Q: A lysine on a helix of the target, a Bet v I/Major latex protein domain-containing protein, meets both polar and oily side chains of a 63-residue helical minibinder.

The target is: MGVFTYETEVVTKIPAAKLFNAVILDGDTLLPKIIPQAIKNVELIEGDGGPGSIKKITFGEGYQFKYVKHKVEAVDKENLSYSYSVIEGDALMNNALEKIVYETKVSPSPSGVGSICKSTSKYYTIGEFEIKEEQIKAGKDKSSALYKAIEAYLLANPDAY

The starting binder is: SEEEKKRIAKKILKLLKKEYEETDDPEQKKDIEFLMILYKGIAYPGNYERFNKEYDEFEKKYQ

Modelled complex:
Amino acid sequence: MGVFTYETEVVTKIPAAKLFNAVILDGDTLLPKIIPQAIKNVELIEGDGGPGSIKKITFGEGYQFKYVKHKVEAVDKENLSYSYSVIEGDALMNNALEKIVYETKVSPSPSGVGSICKSTSKYYTIGEFEIKEEQIKAGKDKSSALYKAIEAYLLANPDAY
Amino acid sequence: SEEEKKRIAKKILKLLKKEYEETDDPEQKKDIEFLMILYKGIAYPGNYERFNKEYDEFEKKYQ
């Protein structure tokens, strides 16, 4: 079993607390509302949304993945960090991956305007399977587009969150 | 509601058009181009020929 770690960073005009509240705390409601063709539905399968909860995310019909299940690992509202694991779904590549662990931290931008969202993903492989670069890039592109959509929504609705 | 989704999409689309003109970052422009196609489909549904054509052109440009 191998572990492959990837890091991404997204810079946004949205203040850190506002971004965290919209995306992490209210994302299950917000994302299907603002980009329904990508995220069709988020369903709480088990728990109350906090650590230990299991959520099912159903993607839009144009996506290569039909769904994933997330397990919430940690929510830290004071430090604006969030961790979850992908434990089921097409993103695990026919069981070539045991799980994917995501950790996200939102911080104020050093410029004093907006925020930086840093994410770490750890891919836990089964056997000698290796993650292809194109799969990593596809995930980064989708994440980047998602945050751009969230930014556009929040800029258009400044009193939200 | 479908009317609320259309309204939200029109607001987002207006913001995206503005950002497209203001950014020089190629990766941001790519994201904005994709999202403009998507939100046009939500804001002005029923024009499948335009949507499919724009999406195919997007894929060719960034493949």
């Amino acid at each position: 079993m191998g572990v492959f770690t990837y890091e991404t960073e997204v810079v946004t005009k949205i203040p850190a607390a506002k971004l965290f509240n919209a995306v992490i705390l209210d994302g299950d409601t917000l994302l299907p509302k603002i980009i329904p063709q990508a995220i069709k539905n988020v369903e709480l399968i088990e728990g109350d949304g906090g650590p230990g909860s299991i959520k099912k995310i159903t993607f839009g019909e144009g996506y290569q993945f039909k769904y994933v299940k997330h397990k919430v690992e940690a929510v830290d509202k004071e430090n604006l960090s969030y961790s979850y694991s992908v434990i089921e779904g097409d993103a695990l590549m026919n069981n070539a991956l045991e799980k994917i662990v995501y950790e996200t931290k939102v911080s104020p931008s050093p410029s004093g305007v907006g925020s930086i969202c840093k994410s770490t993903s750890k891919y836990y492989t089964i056997g000698e399977f290796e993650i292809k670069e194109e799969q990593i890039k596809a995930g980064k592109d989708k994440s980047s587009a998602l945050y751009k959509a969230i930014e556009a929504y929040l800029l258009a609705n400044p009193d939200a969150y | 509601s479908e009317e609320e989704k259309k309204r939200i999409a029109k607001k987002i689309l207006k913001l995206l058009k503005k950002e497209y003109e203001e950014t020089d970052d190629p990766e941001q422009k790519k994201d904005i181009e994709f999202l403009m196609i998507l939100y046009k489909g939500i804001a002005y549904p029923g024009n499948y020929e335009r949507f499919n054509k724009e999406y195919d052109e997007f894929e060719k440009k960034y493949q």

How do they fit together?

A: That lysine is Lys148. The binder's first two helices lie against it, the neighbouring target residues Ala145, Ala149, Ala152 and Tyr153, and the target's Ile34 to Gln37 stretch. All structures and outcomes here are computed, not measured.

Q: If you tried Glu27→Arg/Gln28→His in the binder, what would you anticipate?

A: A large predicted decline. In helix 2, Glu27 sits near the like-charged target Asp141, and Gln28 hydrogen-bonds to target Lys148. Arginine might relieve the repulsion, but the variant has no reliable pose to show what goes on.

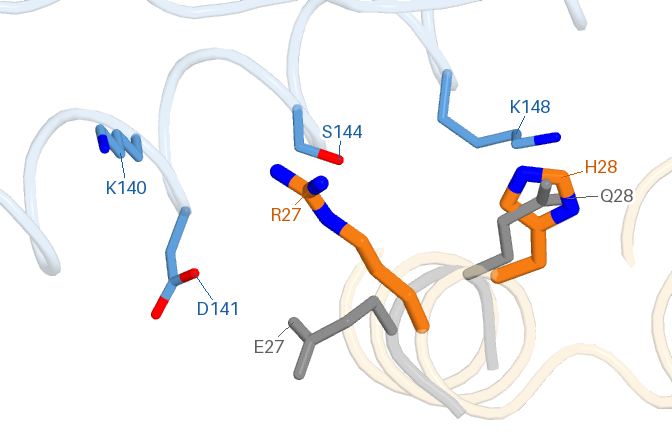
Glu27→Arg/Gln28→His near target Asp141 and Lys148, with old side chains gray, new ones orange and target residues blue. Dashes in these pictures mark polar contacts in a single prediction; the description keeps to bonds found in a majority of the models.

Q: Tell me if Ile12→Arg/Gly41→Leu compromises binding.

A: Yes, severely, the predictions say. Ile12 in helix 1 rests on target Tyr153, while Gly41 in helix 2 only grazes target Gln37. The new contacts are uncertain; burying a charge or adding bulk could each be responsible.

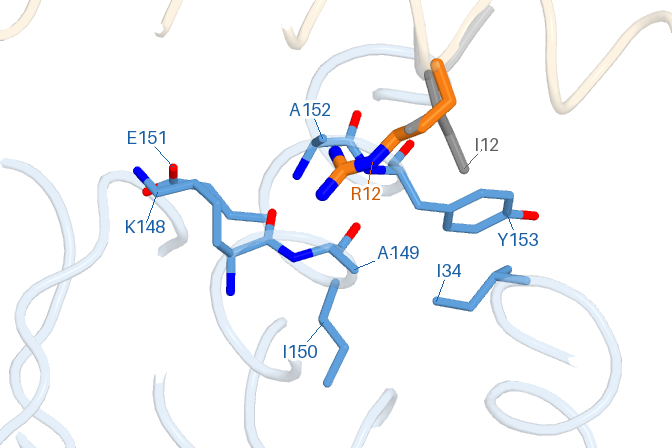
Ile12→Arg, overlaid on the earlier pose, near target Ile34 and Tyr153.

Q: If the best design so far, the incumbent, acquires Glu19→Ala/Gln28→Ile, which way does binding move?

A: Sharply downward, most likely. Glu19 forms a salt bridge with target Lys148, and Gln28 hydrogen-bonds to it. Neither replacement can do so, which may explain why no convincing complex emerges.

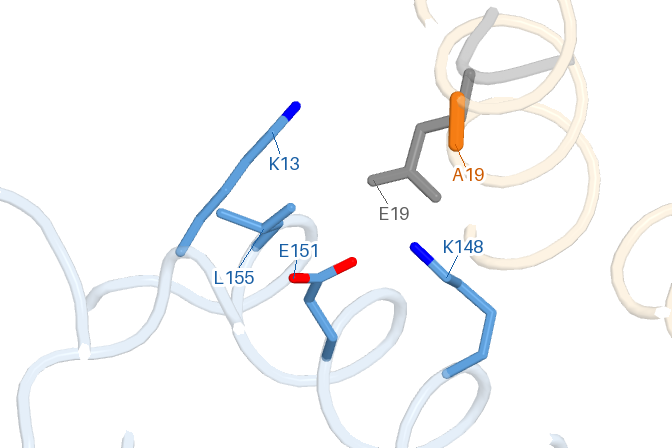
Glu19→Ala, overlaid on the earlier pose, near target Lys148 and Glu151.

Q: How does Glu4→Lys/Asp31→Asn affect the favourability of binding?

A: It is predicted to drop steeply. Glu4 hardly reaches target Lys33, but Asp31 hydrogen-bonds to target Ser144 and nestles against Ala145 and Lys148. Losing its charge beside that lysine is a plausible cause, though the variant's placement is unresolved.

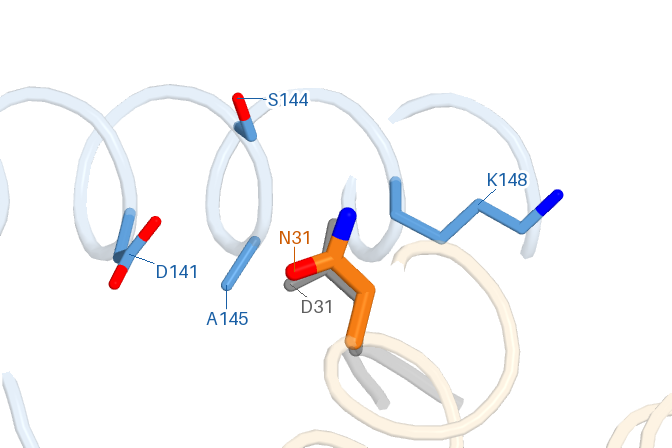
Asp31→Asn with target Ser144, Ala145 and Lys148.

Q: Evaluate Leu15→Lys/Lys30→Met against the incumbent.

A: It probably underperforms. Leu15 covers target Ala152 and Leu155, while Lys30 pairs with target Asp141, near the like-charged Lys137. With no dependable pose, I can only infer a cost from disturbed packing or the missing salt bridge.

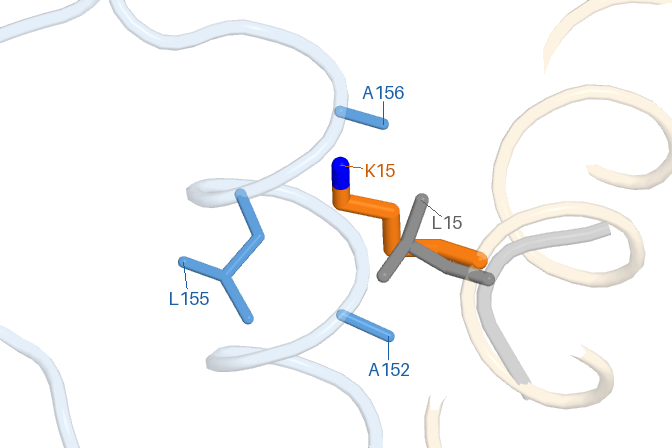
Leu15→Lys with target Ala152, Leu155 and Ala156.

Q: Assess whether Glu27→Ser/Gln28→Asp damages binding.

A: It doesn't; predicted binding is about level. Ser27 sheds the repulsion with target Asp141 but finds no lasting partner, and Asp28 turns the hydrogen bond to target Lys148 into a salt bridge. These contacts don't explain the lack of gain, and the starting design remains the incumbent.

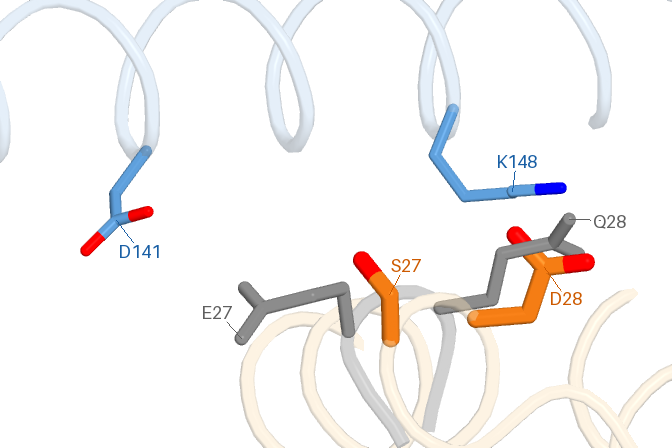
Glu27→Ser/Gln28→Asp with target Asp141 and Lys148.

Q: What would you anticipate from Lys30→Glu/Ile42→Leu?

A: A steep decline in modelled binding, with no settled pose. Glu30 would face target Asp141 with a like charge where lysine attracts it. Leucine may also fit target Pro36 and Gln37 less well than the differently branched Ile42.

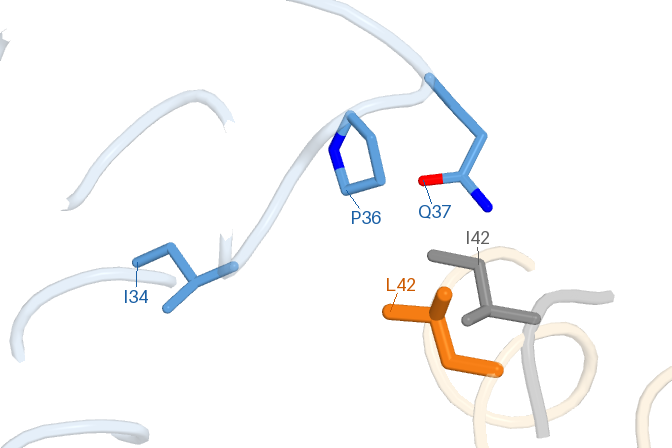
Ile42→Leu with target Ile34, Pro36 and Gln37.

Q: Does Asp31→Glu/Ile42→Tyr compromise binding?

A: Yes, predicted binding is badly compromised. Both side chains grow, one beside target Ser144 and Ala145, the other against the target's Pro36 loop. Crowding is a reasonable guess, since the new contacts cannot be established.

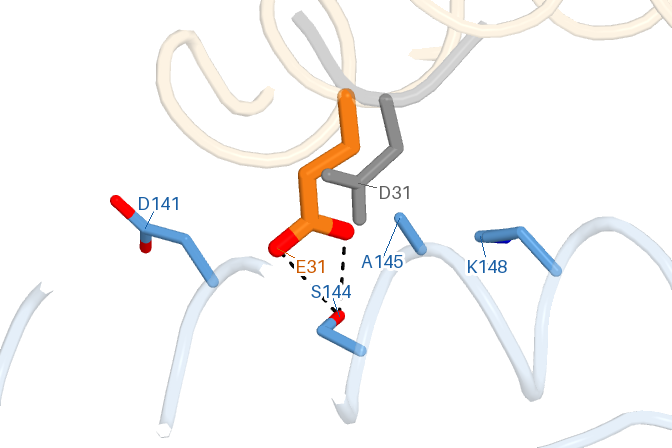
Asp31→Glu with target Ser144, Ala145 and Lys148.

Q: Suppose the incumbent acquires Gln28→Arg/Leu38→Tyr. Where does binding go?

A: Far downward, most likely, and the docking becomes uncertain. Arg28 would put a positive charge by target Lys148 in place of a hydrogen-bond partner. Tyrosine may be too large where Leu38 leans on target Gln37.

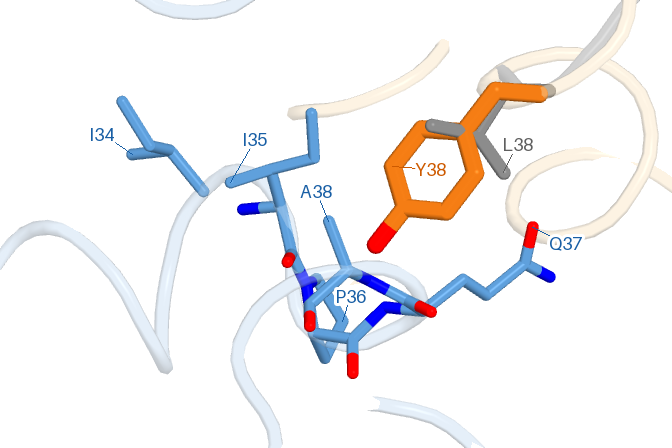
Leu38→Tyr, overlaid on the earlier pose, near target Ile35 and Gln37.

Q: How is the favourability of binding affected by Lys30→Arg/Asp31→Tyr?

A: It falls greatly in the predictions. Arginine keeps the charge that pairs with target Asp141, so suspicion rests more on a bulky ring replacing Asp31 against target Ser144. No trustworthy structure confirms this.

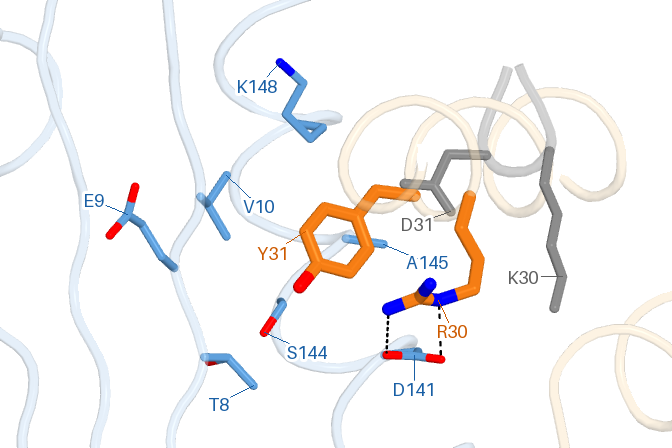
Lys30→Arg/Asp31→Tyr with target Asp141, Ser144 and Lys148.

Q: How does Glu19→Asp/Ile32→Val compare with the incumbent?

A: It probably underperforms by a wide margin. Glu19 reaches target Lys148 with its charge, and Ile32 presses against the same lysine. The shorter replacements keep the chemistry but may lack the reach, although their positions are unclear.

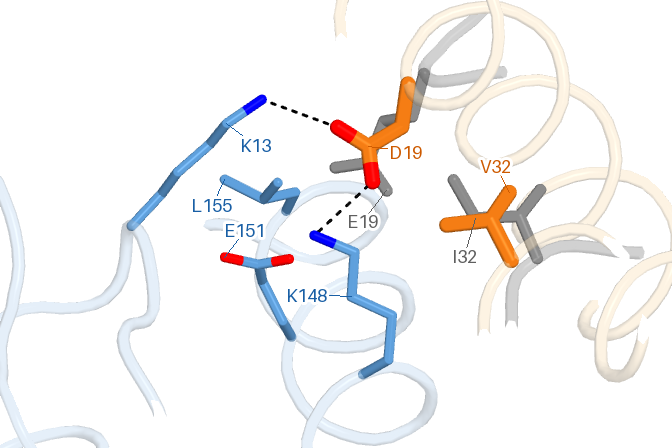
Glu19→Asp/Ile32→Val with target Lys148 and Glu151.

Q: Assess whether Ile8→Met/Tyr39→Gln damages binding.

A: It doesn't; predicted binding improves greatly, and this becomes the incumbent. Ile8 touches target Lys33 and Tyr153, whereas flexible Met8 lies on Tyr153 and Asn157. Gln39 keeps tyrosine's hydrogen bond to the target's Ile34 backbone while giving up the packing on Ile34 and Ala149.

Elsewhere, binder Lys11 meets target Ala156, and target Gln37 gains packing from binder Phe51 and a backbone hydrogen bond with binder Leu38. Gln28 loses its bond to target Lys148. The binder may be seating itself better, but neither substitution can be credited alone.

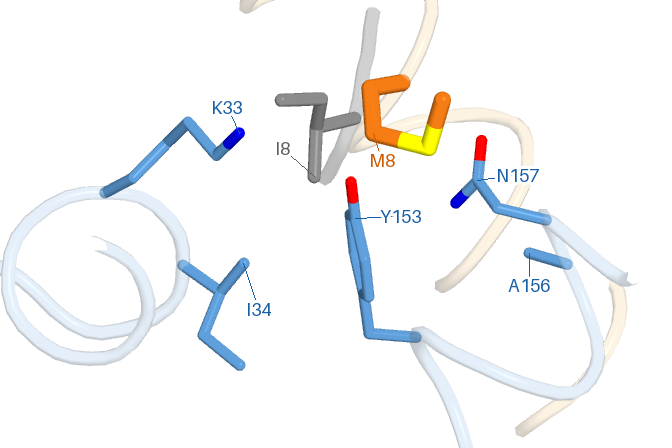
Ile8→Met with target Lys33, Tyr153 and Asn157.

Q: What outcome would you expect from Ile12→Met/Leu16→Trp?

A: A large predicted decline from the new incumbent. Ile12 sits on target Tyr153 and Leu16 on target Ala152. Both replacements are hydrophobic, yet no firm pose results, suggesting that shape matters here too.

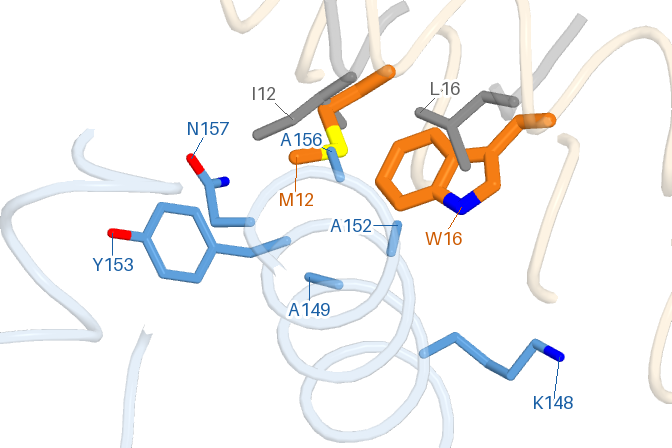
Ile12→Met/Leu16→Trp with target Ala152 and Tyr153.

Q: Tell me if Lys11→Trp/Asp31→Asn compromises binding.

A: Yes, heavily, in the model, which cannot place the variant reliably. Tryptophan removes the amine that hydrogen-bonds to the target's Ala156 backbone, and asparagine again neutralises the residue facing target Ser144. Either could hurt.

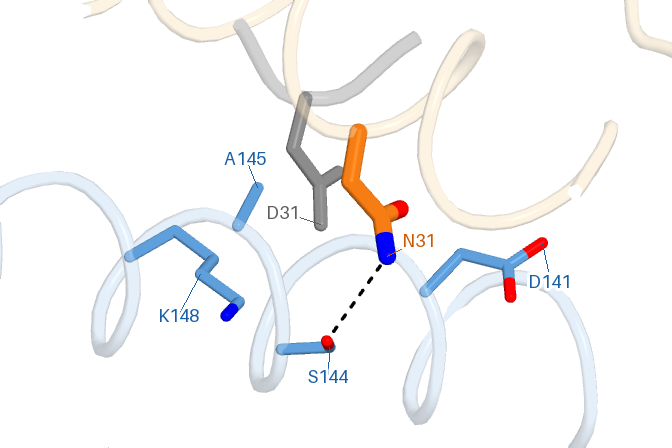
Asp31→Asn with target Asp141, Ser144 and Lys148.

Q: Which direction would binding move with Leu38→Phe/Phe51→Val?

A: Strongly downward, most likely. Leu38 fits against target Ile35 and Gln37, and Phe51 reaches that glutamine from helix 3. The new arrangement is in doubt, but one substitution may crowd the loop while the other withdraws from it.

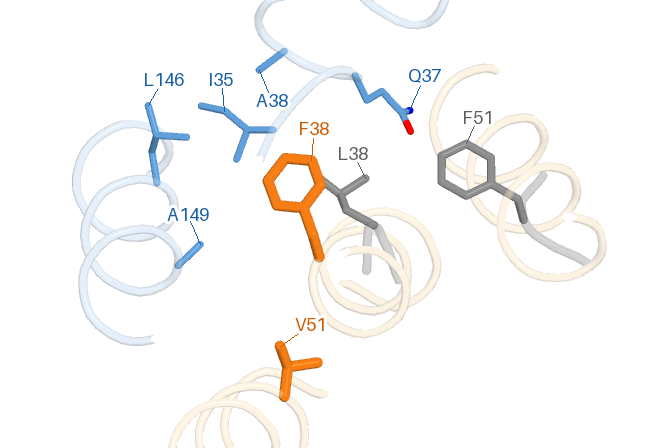
Leu38→Phe/Phe51→Val with target Ile35 and Gln37.

Q: What does Asp31→Lys/Leu35→Tyr do to the favourability of binding?

A: It is computed to fall a long way, leaving no clear pose. Lys31 reverses the charge beside target Lys148. Leu35 lies on target Lys148 and Ala149, where a tyrosine ring may not find room.

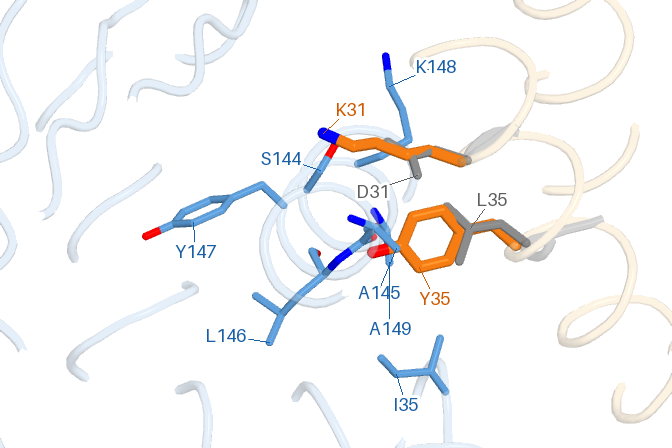
Asp31→Lys/Leu35→Tyr, overlaid on the earlier pose, near target Ser144, Lys148 and Ala149.

Q: Evaluate Leu15→Ala/Glu19→Leu against the incumbent.

A: It probably outperforms it, and is carried forward. Position 19 gives up its salt bridge to target Lys148 but escapes repulsion from Glu151, and its leucine spreads over target Lys13, Glu151, Ala152 and Leu155. Position 15 retreats from target Leu155 and Ala156 to Ala152, perhaps making room for Leu19.

Binder Lys11 gains a hydrogen bond to target Asn157, Ile12 packing on target Ile34, and Glu22 a salt bridge with target Lys13. Binder Phe34 and Phe51 lose touch with target Ala145 and Gln37, respectively.

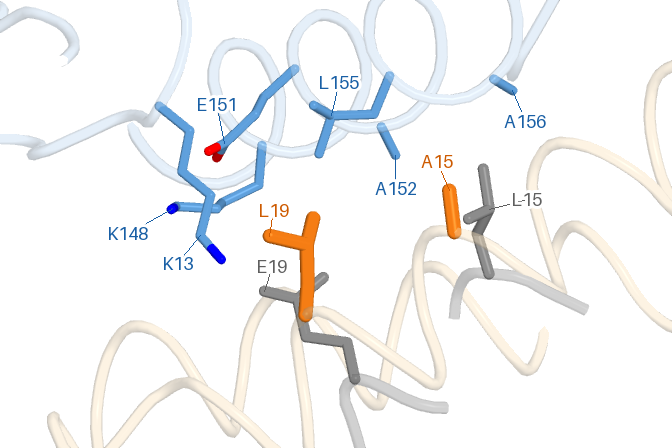
Leu15→Ala/Glu19→Leu with target Lys13, Glu151, Ala152 and Leu155.

Q: Assess whether Gln39→Trp/Ile42→His damages binding.

A: It does; predicted binding suffers greatly. Trp39 rests on target Ile34 without glutamine's hydrogen bond to the backbone. His42 merely brushes target Gln37, where isoleucine covers it and Pro36. The binder also loses the hydrogen bonds from Lys11 to target Asn157 and Leu38 to target Gln37, plus Ile12's contact with target Ile34, suggesting a wider loosening.

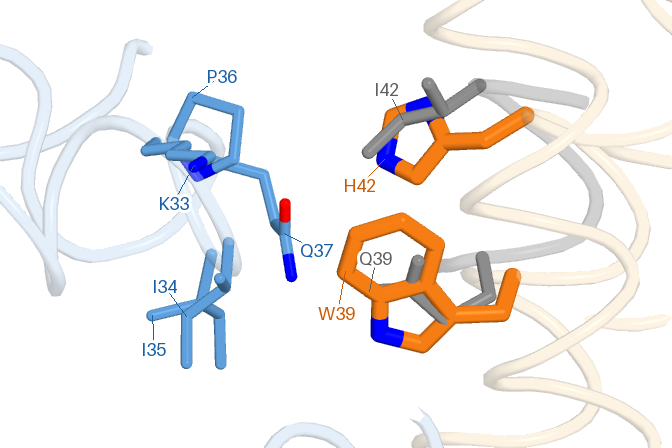
Gln39→Trp/Ile42→His with target Ile34, Pro36 and Gln37.

Q: If you tried Gln28→Glu/Lys29→Arg, what would you anticipate?

A: A predicted improvement, giving a new incumbent. Gln28, by now hydrogen-bonded to target Lys148 again, becomes a glutamate that lies along the lysine and forms a salt bridge with it. Binder Ile32 also regains its packing there. The attraction may outweigh repulsion from nearby target Glu151. Position 29 has no persistent target contact before or after, though an indirect contribution is possible.

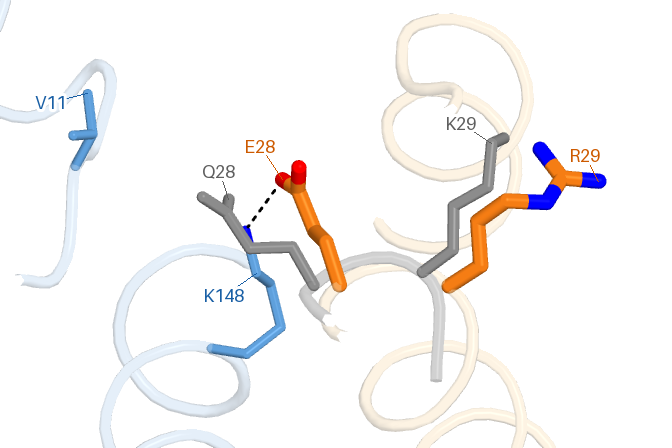
Gln28→Glu/Lys29→Arg with target Val11 and Lys148.

Q: Which design is best overall?

A: The one carrying Ile8→Met/Tyr39→Gln, Leu15→Ala/Glu19→Leu and Gln28→Glu/Lys29→Arg. It is predicted to bind far better than the start, with a confidently modelled interface.

Its sequence is: SEEEKKRMAKKILKALKKLYEETDDPEERKDIEFLMILQKGIAYPGNYERFNKEYDEFEKKYQ

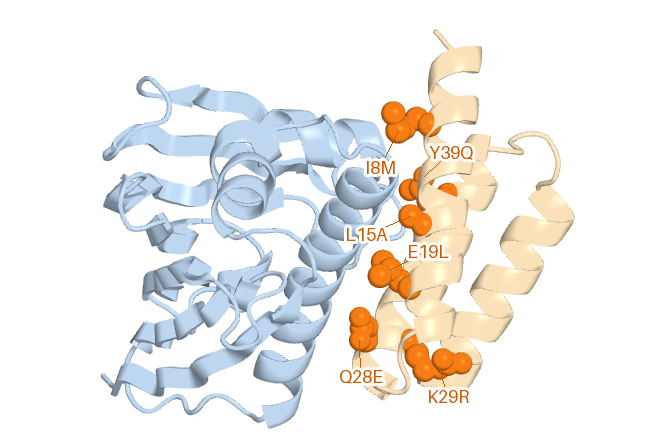
The final complex, with the target pale blue, the binder pale orange and side chains that differ from the start as orange spheres.

Q: What does this target want from a binder?

A: The predictions favour surrounding target Lys148 with acidic Glu28 and Asp31 and aliphatic Ile32 and Leu35. Along helix 1, they favour hydrophobic Met8, Ile12, Leu16 and Leu19, with a small Ala15, over the target's Ala152 and Tyr153 patch. At the target's Ile34 to Gln37 stretch, they prefer Leu38 and Ile42 flanking a hydrogen-bond donor such as Gln39. Around the rim, binder Lys11, Glu22 and Lys30 partner target Asn157, Lys13 and Asp141, respectively.

They disfavour variants with rings at binder positions 16, 31, 35, 38 or 42, or positive charges at 12, 15, 28 or 31, and every variant replacing Asp31 fares much worse. Because the substitutions come in pairs, each single-position preference remains an inference.